# Changing a minibinder against an SCP2 domain-containing protein

The target, an SCP2 domain-containing protein from a Chloroflexota bacterium: MSDSEAASAAQTGRQTTQQLVRNELRRRLAEEALTAAAEQVEALLREAALELRPFPPFPGAFFTMGVEVEPDGVRDKNIGCVIVTEEGTLRELQLSFDDEGPAAFLGANDPVSMRDETLAELGDVSAQDRLTLAMNGLDAVSDLLENQPQ

The starting binder, 70 residues long: MSEEELSRRERAAQRDYFRAVTRLHKAIAEAFPPDSPEGEELLRVGSEELFRDFVETIFEIRREYERENA

Backbone model:
């Protein structure tokens, strides 16, 4: 490689590195903006959830009160079952079975034979998905508030 | 399959179960008046079948994991 070609390659390498750094900064700032928006929507969701009385039992759960959060628009396809809790927080509902396993439950009609219903914090959810989940949760709670029969 | 993949598949099955039950609730509410005995029975029977299908799915997933990691 000639000295002129080596200098050009070095300049191209520096320019590429500078672009990568700028792109990472932009991504960080965008994520921070989305996180702030998600927090604002989550605050509205908490207030809306406190107005929902009585808070509904979650369909299909045996011990959990909750409102389903639709997964529409969520990009992470590994998201579990997300609900709005009585406190207005977003959580993942998890079911556990004992080590005797699902085979023991196939013959049982008793819902309490499940070991546990657990509300887990949402894990490493992107800022974008966090906002989408918060908006979908707010829509679900708002829909229920509009349609409360008395 | 890995432990991570096992968890992913079980959590997906749980989500699918809960969505199916929610859809059943909505379908019954659209087809029957509130507190209809017929609607309540269909909801009960349908919910039991959905739960059994979910449990069978979990069983199949765990058996695949155990086979691959025996």
């Amino acid at each position: 490689m000639s000295d002129s070609e080596a200098a050009s390659a070095a300049q191209t390498g520096r320019q590429t590195t500078q672009q990568l750094v700028r792109n990472e900064l932009r991504r960080r700032l965008a994520e921070e903006a989305l996180t702030a928006a998600a927090e604002q929507v989550e605050a509205l969701l908490r207030e809306a959830a406190l107005e929902l009385r009585p808070f509904p039992p979650f369909p299909g759960a045996f011990f959990t009160m909750g409102v389903e959060v639709e997964p529409d628009g969520v990009r992470d396809k590994n998201i579990g079952c997300v609900i709005v809790t009585e406190e207005g927080t977003l959580r993942e509902l998890q079911l556990s079975f004992d080590d005797e396993g699902p085979a023991a439950f196939l013959g049982a009609n008793d819902p309490v034979s499940m070991r546990d219903e657990t509300l887990a914090e949402l894990g490493d959810v992107s800022a974008q998905d966090r906002l989408t989940l918060a908006m979908n949760g707010l829509d679900a709670v708002s829909d229920l508030l509009e349609n409360q029969p008395q | 399959m890995s432990e991570e993949e096992l968890s992913r598949r079980e959590r997906a099955a749980q989500r699918d179960y809960f969505r199916a039950v929610t859809r059943l609730h909505k379908a019954i509410a659209e087809a029957f008046p509130p507190d209809s005995p017929e609607g309540e029975e269909l909801l009960r029977v349908g919910s039991e079948e959905l739960f059994r299908d979910f449990v069978e799915t979990i069983f199949e997933i765990r058996r695949e994991y155990e086979r691959e990691n025996a």

The site was built from target strands and loops. It offered hydrophobic side chains such as F58, L93, L95 and F97, the acids E68, E70 and E92, and exposed backbone around G60 and K77 to I79. The binder met it with two helices, the first using residues from R8 to K26 and the second from F51 to R62.

All structures and outcomes here came from computation, and no affinity was measured. Each step began from the best design so far and was compared with it.

## Step 1: Y17S and T22L

With Y17S and T22L, predicted binding dropped sharply. Binder Y17 had rested on target G60 and hydrogen-bonded to its backbone, whereas the short serine made no lasting contact. L22 added target F58 and P59 to threonine's contact with E68, but binder F18 and V21 each lost contacts with that loop. Either change could have unsettled it, and neither was kept.

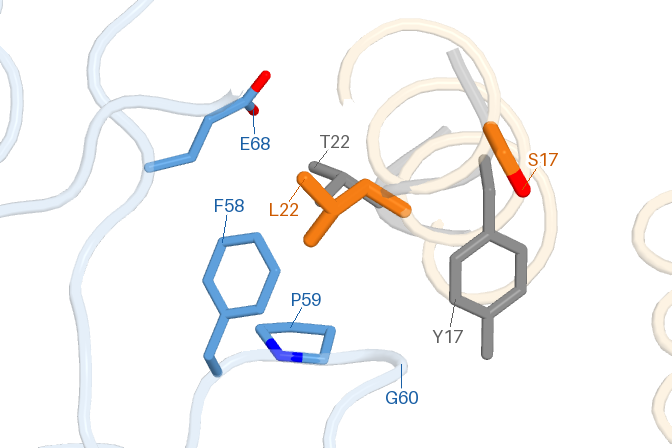
T22L and Y17S near target F58, P59, G60 and E68, with old side chains in gray, new ones in orange and target residues in blue. Each close-up shows one of several predicted models, with close polar atoms joined by dashes; the text goes by what most predictions agree on, which may be fewer bonds.

## Step 2: F18E and T22V

The model suggested that F18E and T22V left affinity far lower than before. The variant could not be placed reliably on the target. Binder F18 had sat among target F58, G60, A61, C81, L93 and L95, and burying a charge in such nonpolar surroundings was probably costly. The effect of T22V could not be separated, and both were discarded.

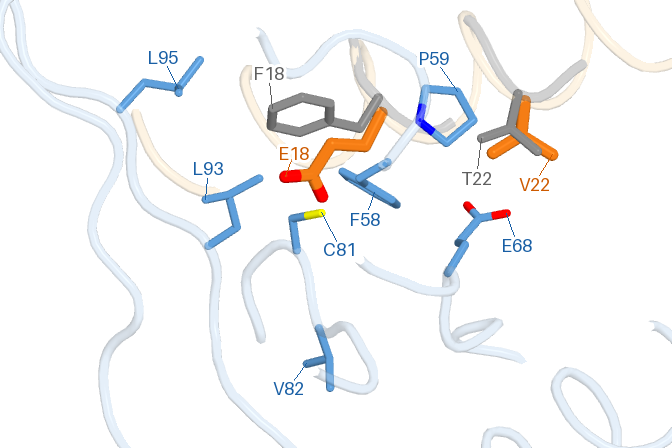
F18E and T22V laid onto the earlier design's pose, near target F58, E68, C81, L93 and L95.

## Step 3: R19M and E56F

Carrying R19M and E56F, the binder was predicted to attach less firmly. Binder R19 had formed salt bridges with target E68 and E70 and lain against P71. Uncharged methionine only grazed E68. Since F56 touched target L106 just as glutamate had, the lost charge pairing seemed the likelier cause. The starting design stayed.

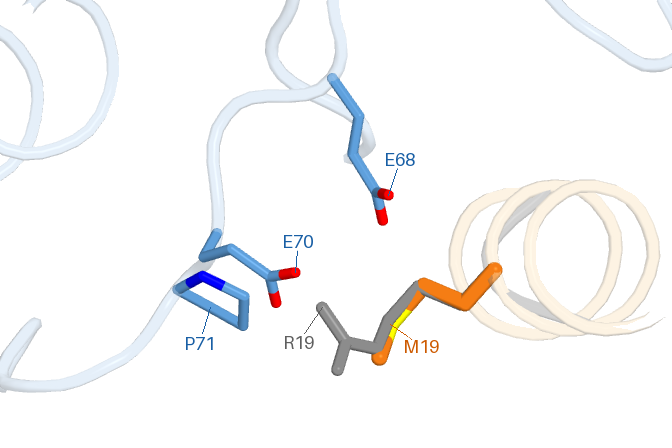
R19M beside target E68, E70 and P71.

## Step 4: V21Q and E56Q

For V21Q and E56Q, the model expected binding to rise. Binder Q21 lay against target P59 and G60, as valine had, while Q56 drew back to the edge of target L106. Binder Q14 gained a hydrogen bond to the target's L93 backbone, and binder K26 lost its salt bridge with target E70. Removing an acid may have suited this acidic target, but the contacts gave no clear explanation. Both changes were carried forward.

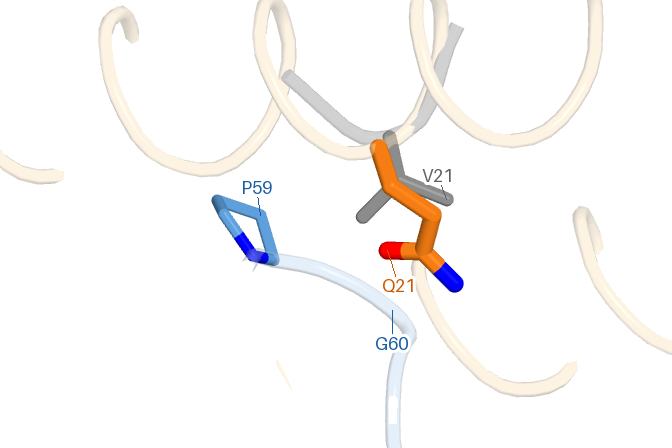
V21Q beside target P59 and G60.

## Step 5: S7D, R9L, F18Q and F59A

When S7D, R9L, F18Q and F59A were applied, the modelled interaction weakened. Binder positions 7 and 9 had no stable hold on the target before or after. Q18 retained only target F58 and C81 from the ring's pocket, and A59 kept target P102 but lost A103 and L106. Stripping hydrophobic surface from both helices plausibly outweighed a new hydrogen bond from binder T22 to target E68. The set was dropped.

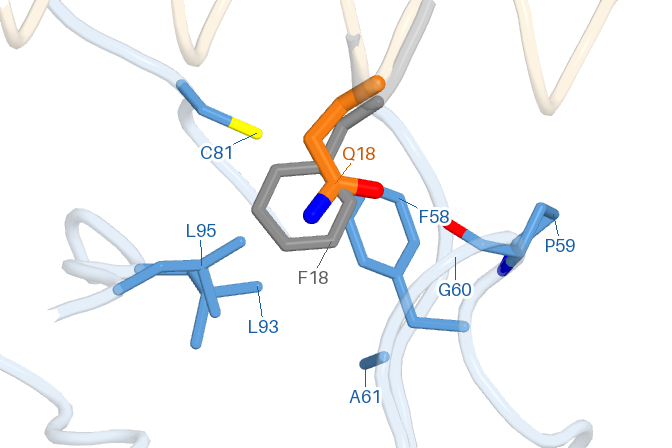
F18Q among target F58, G60, A61, C81, L93 and L95.

## Step 6: R8T, Q56P, I58F and R62N

Predicted binding with R8T, Q56P, I58F and R62N worsened. Binder T8 still touched target N78, and the new ring at binder position 58 met target F97 instead of P102. Binder P56 and N62 lost their predecessors' contacts with target L106 and P102, respectively. Proline also lacks the backbone NH that a helix relies on, so it may have distorted the second helix. None of these was retained.

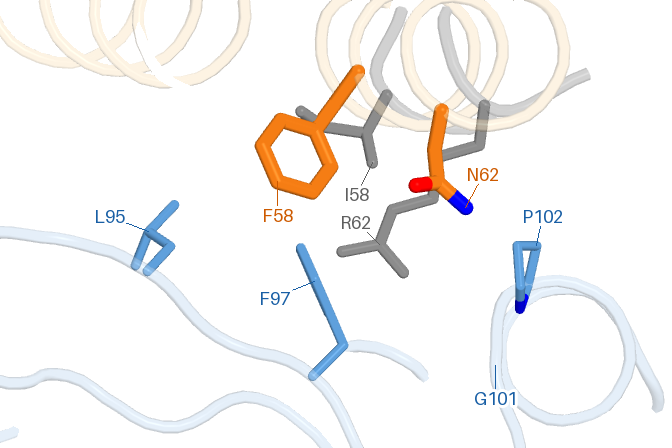
I58F and R62N near target L95, F97, G101 and P102.

## Step 7: F18M and F59M

Given F18M and F59M, computed binding fell steeply. Binder M18 reached target F58, C81, L93 and L95 but missed G60 and A61. M59 kept the same target partners as phenylalanine: P102, A103 and L106. A flexible chain probably filled the pocket at position 18 less well than a flat ring, though these modest contact losses hardly explained so large a fall. Both were rejected.

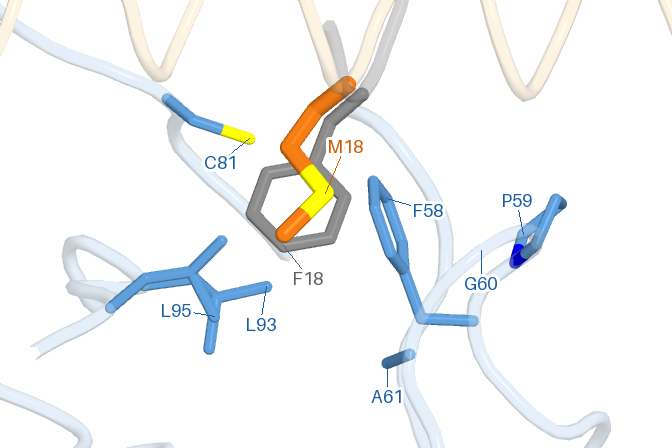
F18M among target F58, G60, A61, C81, L93 and L95.

## Step 8: Q14F, F18I, F51L and V55A

The model put affinity much lower with Q14F, F18I, F51L and V55A. No trustworthy bound arrangement emerged. Binder Q14 had hydrogen-bonded to the backbone of target L93 and L95, which a phenylalanine side chain cannot do. The other changes shrank binder side chains that had touched the pocket around target L95 or the patch around F105. Any of them could have contributed, and none was kept.

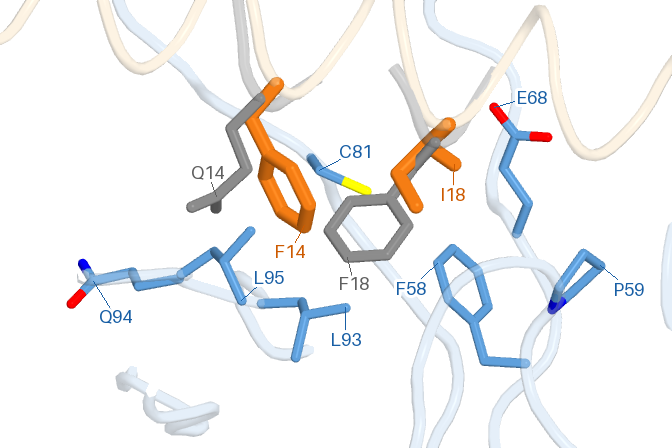
F18I and Q14F near target F58, C81, L93, Q94 and L95.

## Step 9: F18M and Q56E

Carrying F18M and Q56E, the binder was expected to hold much less firmly. Binder M18 again missed target G60 and A61, while E56, like glutamine, only brushed target L106. Methionine at position 18 had now accompanied a large predicted loss with different partner changes, which made it the main suspect, although it was never tried alone. The step 4 design remained the best so far.

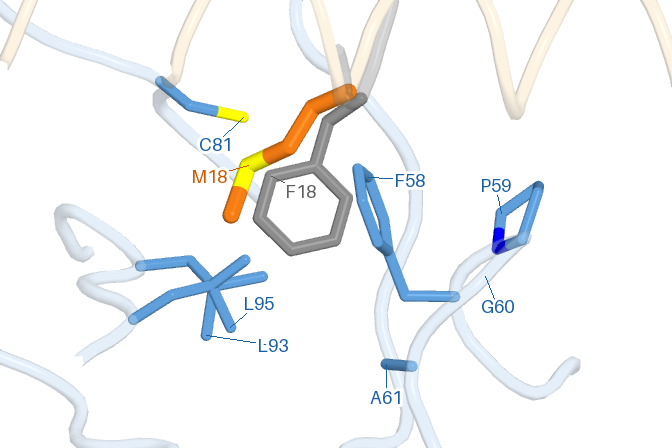
F18M with target F58, G60, A61, C81, L93 and L95 around it.

## Step 10: Q21V, T22V, Q56E and F59L

For Q21V, T22V, Q56E and F59L, the model expected binding to fall. This undid step 4: binder V21 now only skimmed target P59 and G60, and E56 returned to target L106. Binder V22 added target F58 and P59, while L59 lost target L106. Binder Y17 left target G60 for a hydrogen bond with R115, and binder F18 lost G60 too. A looser fit on that loop may have mattered. The changes were set aside.

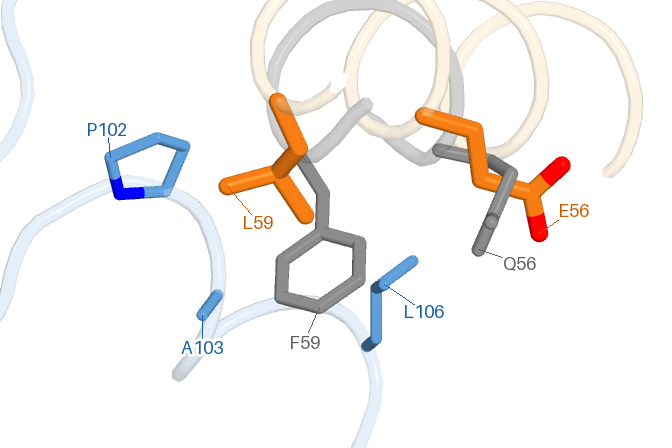
F59L and Q56E near target P102, A103 and L106.

## Step 11: T22R and V55L

With T22R and V55L applied, the interaction was predicted to weaken. Binder R22 made salt bridges with target E68 and E70, where threonine had simply touched E68. L55 kept target F97 and F105 but lost valine's contacts with P102 and L106. The larger leucine may have fitted poorly, or a second arginine may have added little beside binder R19. Both were dropped.

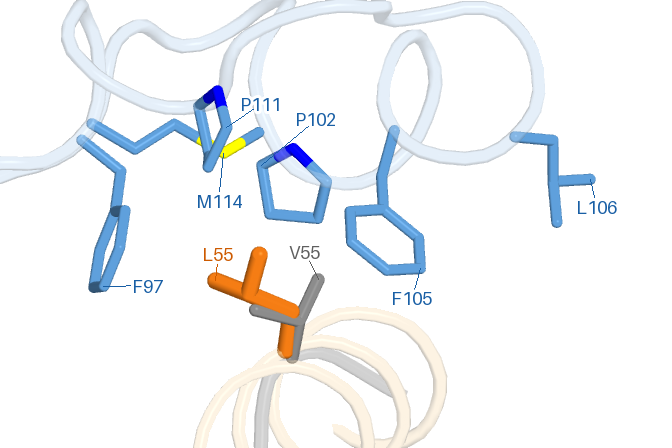
V55L near target F97, P102, F105 and L106.

## Step 12: F54L and F59L

Modelled binding with F54L and F59L improved. Binder position 54 switched from target L95 to F97. Position 59 left target P102, A103 and L106 for V112, which binder V55 also reached. The smaller side chains seemed to let the second helix settle against different hydrophobic partners. F59L had not produced that switch in step 10, so its effect apparently depended on the accompanying changes. This became the best design so far.

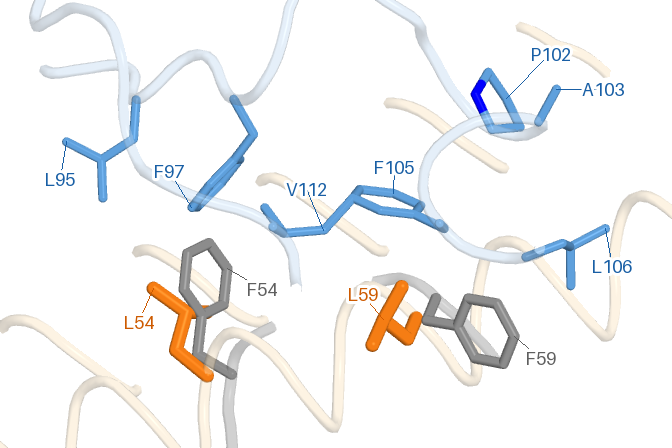
F59L and F54L near target L95, F97, P102, L106 and V112.

## Step 13: R11L and H25V

Predicted binding, given R11L and H25V, stayed about level. Binder L11 touched target Q94, giving up arginine's salt bridge with E92 and hydrogen bond to the N78 backbone. Binder V25 stayed on target P59. The binder shifted as a whole: its Y17 and F18 left target G60, while its R8 paired with target D76 and its A12 reached target N78. These gains may have offset the losses. The step 12 design was retained.

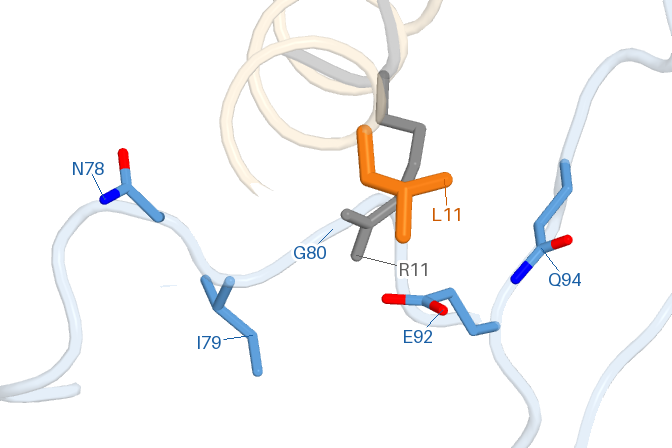
R11L near target N78, E92 and Q94.

## Step 14: Q14E and R19L

The model suggested that Q14E and R19L left affinity far lower. Binder E14 preserved the hydrogen bond to the target's L95 backbone, but brought negative charge to an acidic protein. L19 lost the salt bridges with target E68 and E70 and the contact with P71, echoing step 3. Binder Y17 and F18 also slipped off target G60. Poorer charge matching was a plausible cause, and neither change survived.

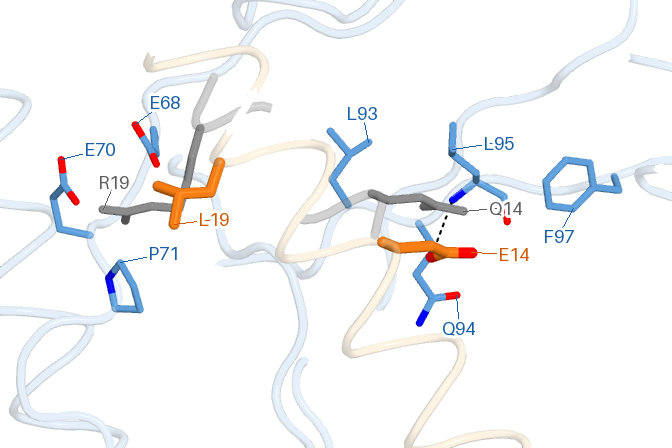
Q14E and R19L near target E68, E70, P71 and L95.

## Step 15: R19Y and I58Y

Carrying R19Y and I58Y, the binder was predicted to attach far less firmly. Binder Y19 lay against target E68 and P71 but could form no salt bridge. Y58 touched target F97 and P102, where isoleucine had only brushed F97, while binder Y17 and F18 again left target G60. Added aromatic surface apparently did not make up for the lost charge. Both were discarded.

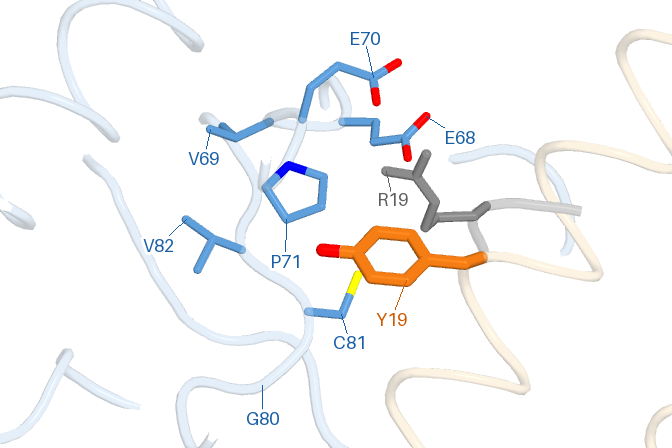
R19Y near target E68, E70 and P71.

## Step 16: Y17Q, R19Y, F51W and L59I

For Y17Q, R19Y, F51W and L59I, the model expected a steep fall in binding. It found no dependable placement, so the new contacts could not be read. The changes removed the binder's ring on target G60 and its charge beside target E68 and E70. They also altered side chains that had touched target F97, M114 and V112. The missing arginine fitted earlier results, but no single cause could be assigned, and the set was dropped.

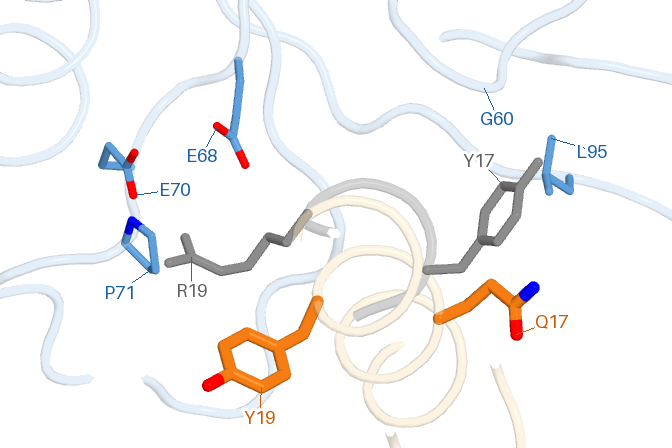
R19Y and Y17Q laid onto the earlier design's pose, near target G60, E68, E70 and P71.

## Step 17: A12L, T22V, V45E and L59Y

When A12L, T22V, V45E and L59Y were applied, the modelled interaction strengthened. Binder L12 reached target N78, which alanine had not, and V22 added target P59 to its contact with E68. Binder E45 stayed clear of the target, as valine had. Y59 spread across target F105, P111 and V112, where leucine had met only V112, and binder I58 gained V112 as well. Broader packing by both helices probably helped, though no change could be credited alone. All four were carried forward.

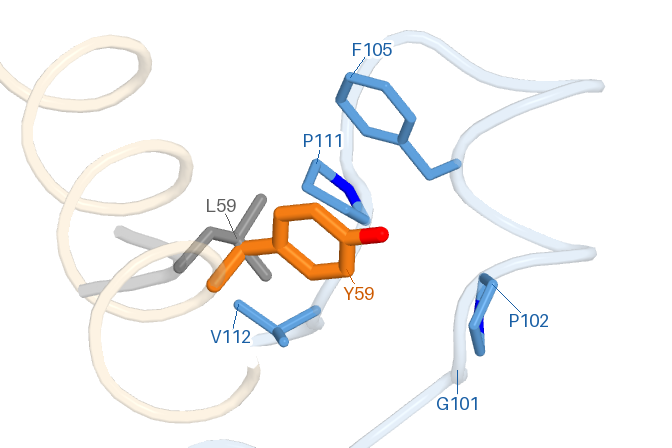
L59Y near target F105, P111 and V112.

## Step 18: R15F and Q21H

Computed binding with R15F and Q21H worsened. Binder R15 had hydrogen-bonded to the backbone of target K77 and I79. Phenylalanine kept the contacts with target G80 and C81 and added P71, but could not donate those bonds. Since binder H21 kept glutamine's contacts with target P59 and G60, the lost hydrogen bonds seemed the likelier cause. Neither change was adopted.

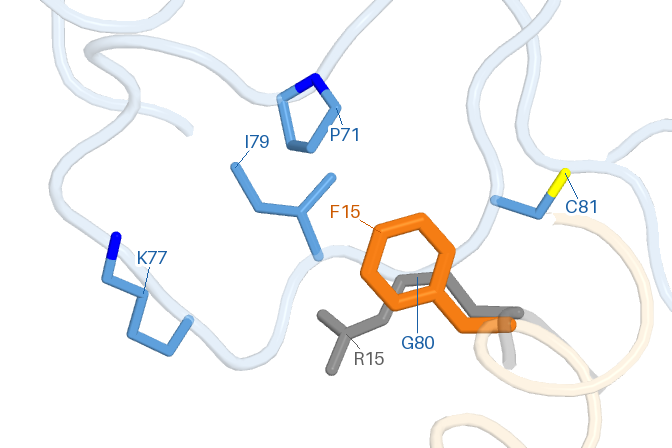
R15F near target P71, K77, I79, G80 and C81.

## The final design

The best design overall came from step 17, and its predicted binding was far stronger than that of the start. It carried A12L, V21Q, T22V, V45E, F54L, E56Q and F59Y, and its interface was modelled with confidence.

Its sequence: MSEEELSRRERLAQRDYFRAQVRLHKAIAEAFPPDSPEGEELLREGSEELFRDLVQTIYEIRREYERENA

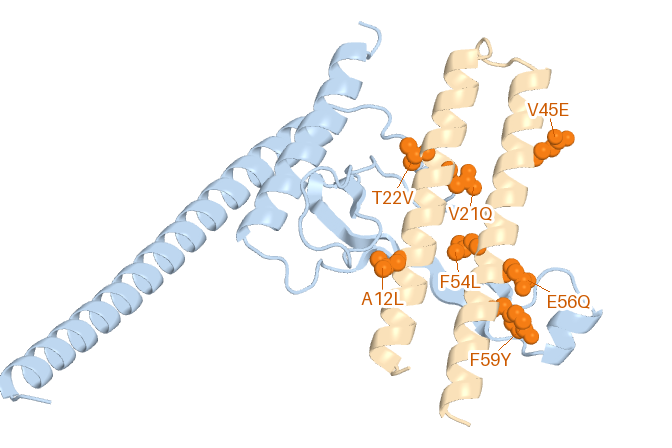
The whole final complex, with the target in pale blue, the binder in pale orange and side chains that differ from the start as orange spheres.

## What this target wants from a binder

On the first helix, the predictions favored phenylalanine at binder position 18, in the pocket lined by target F58, C81, L93 and L95, and arginine at 19, facing target E68. Every variant replacing either fared worse, though always alongside other changes. With thinner evidence, they favored binder Q14 and R15 as hydrogen-bond partners for the target backbone, and Y17 and Q21 along the target's P59–G60 loop. Binder R11 and H25 could be replaced together with little predicted effect.

On the second helix, the predictions favored a fitted hydrophobic face: binder F51, L54, V55, I58 and Y59 over target F97, F105, V112 and M114. Size was no guide, since shrinking position 54 and enlarging position 59 each belonged to a predicted gain.

The predictions argued against charged, polar or aliphatic replacements for binder F18, neutral residues at 19 and, more tentatively, proline in the second helix or acids at 14 and 56. Binder E66 still sat near the like charge of target D99, a possible weakness that no step tested.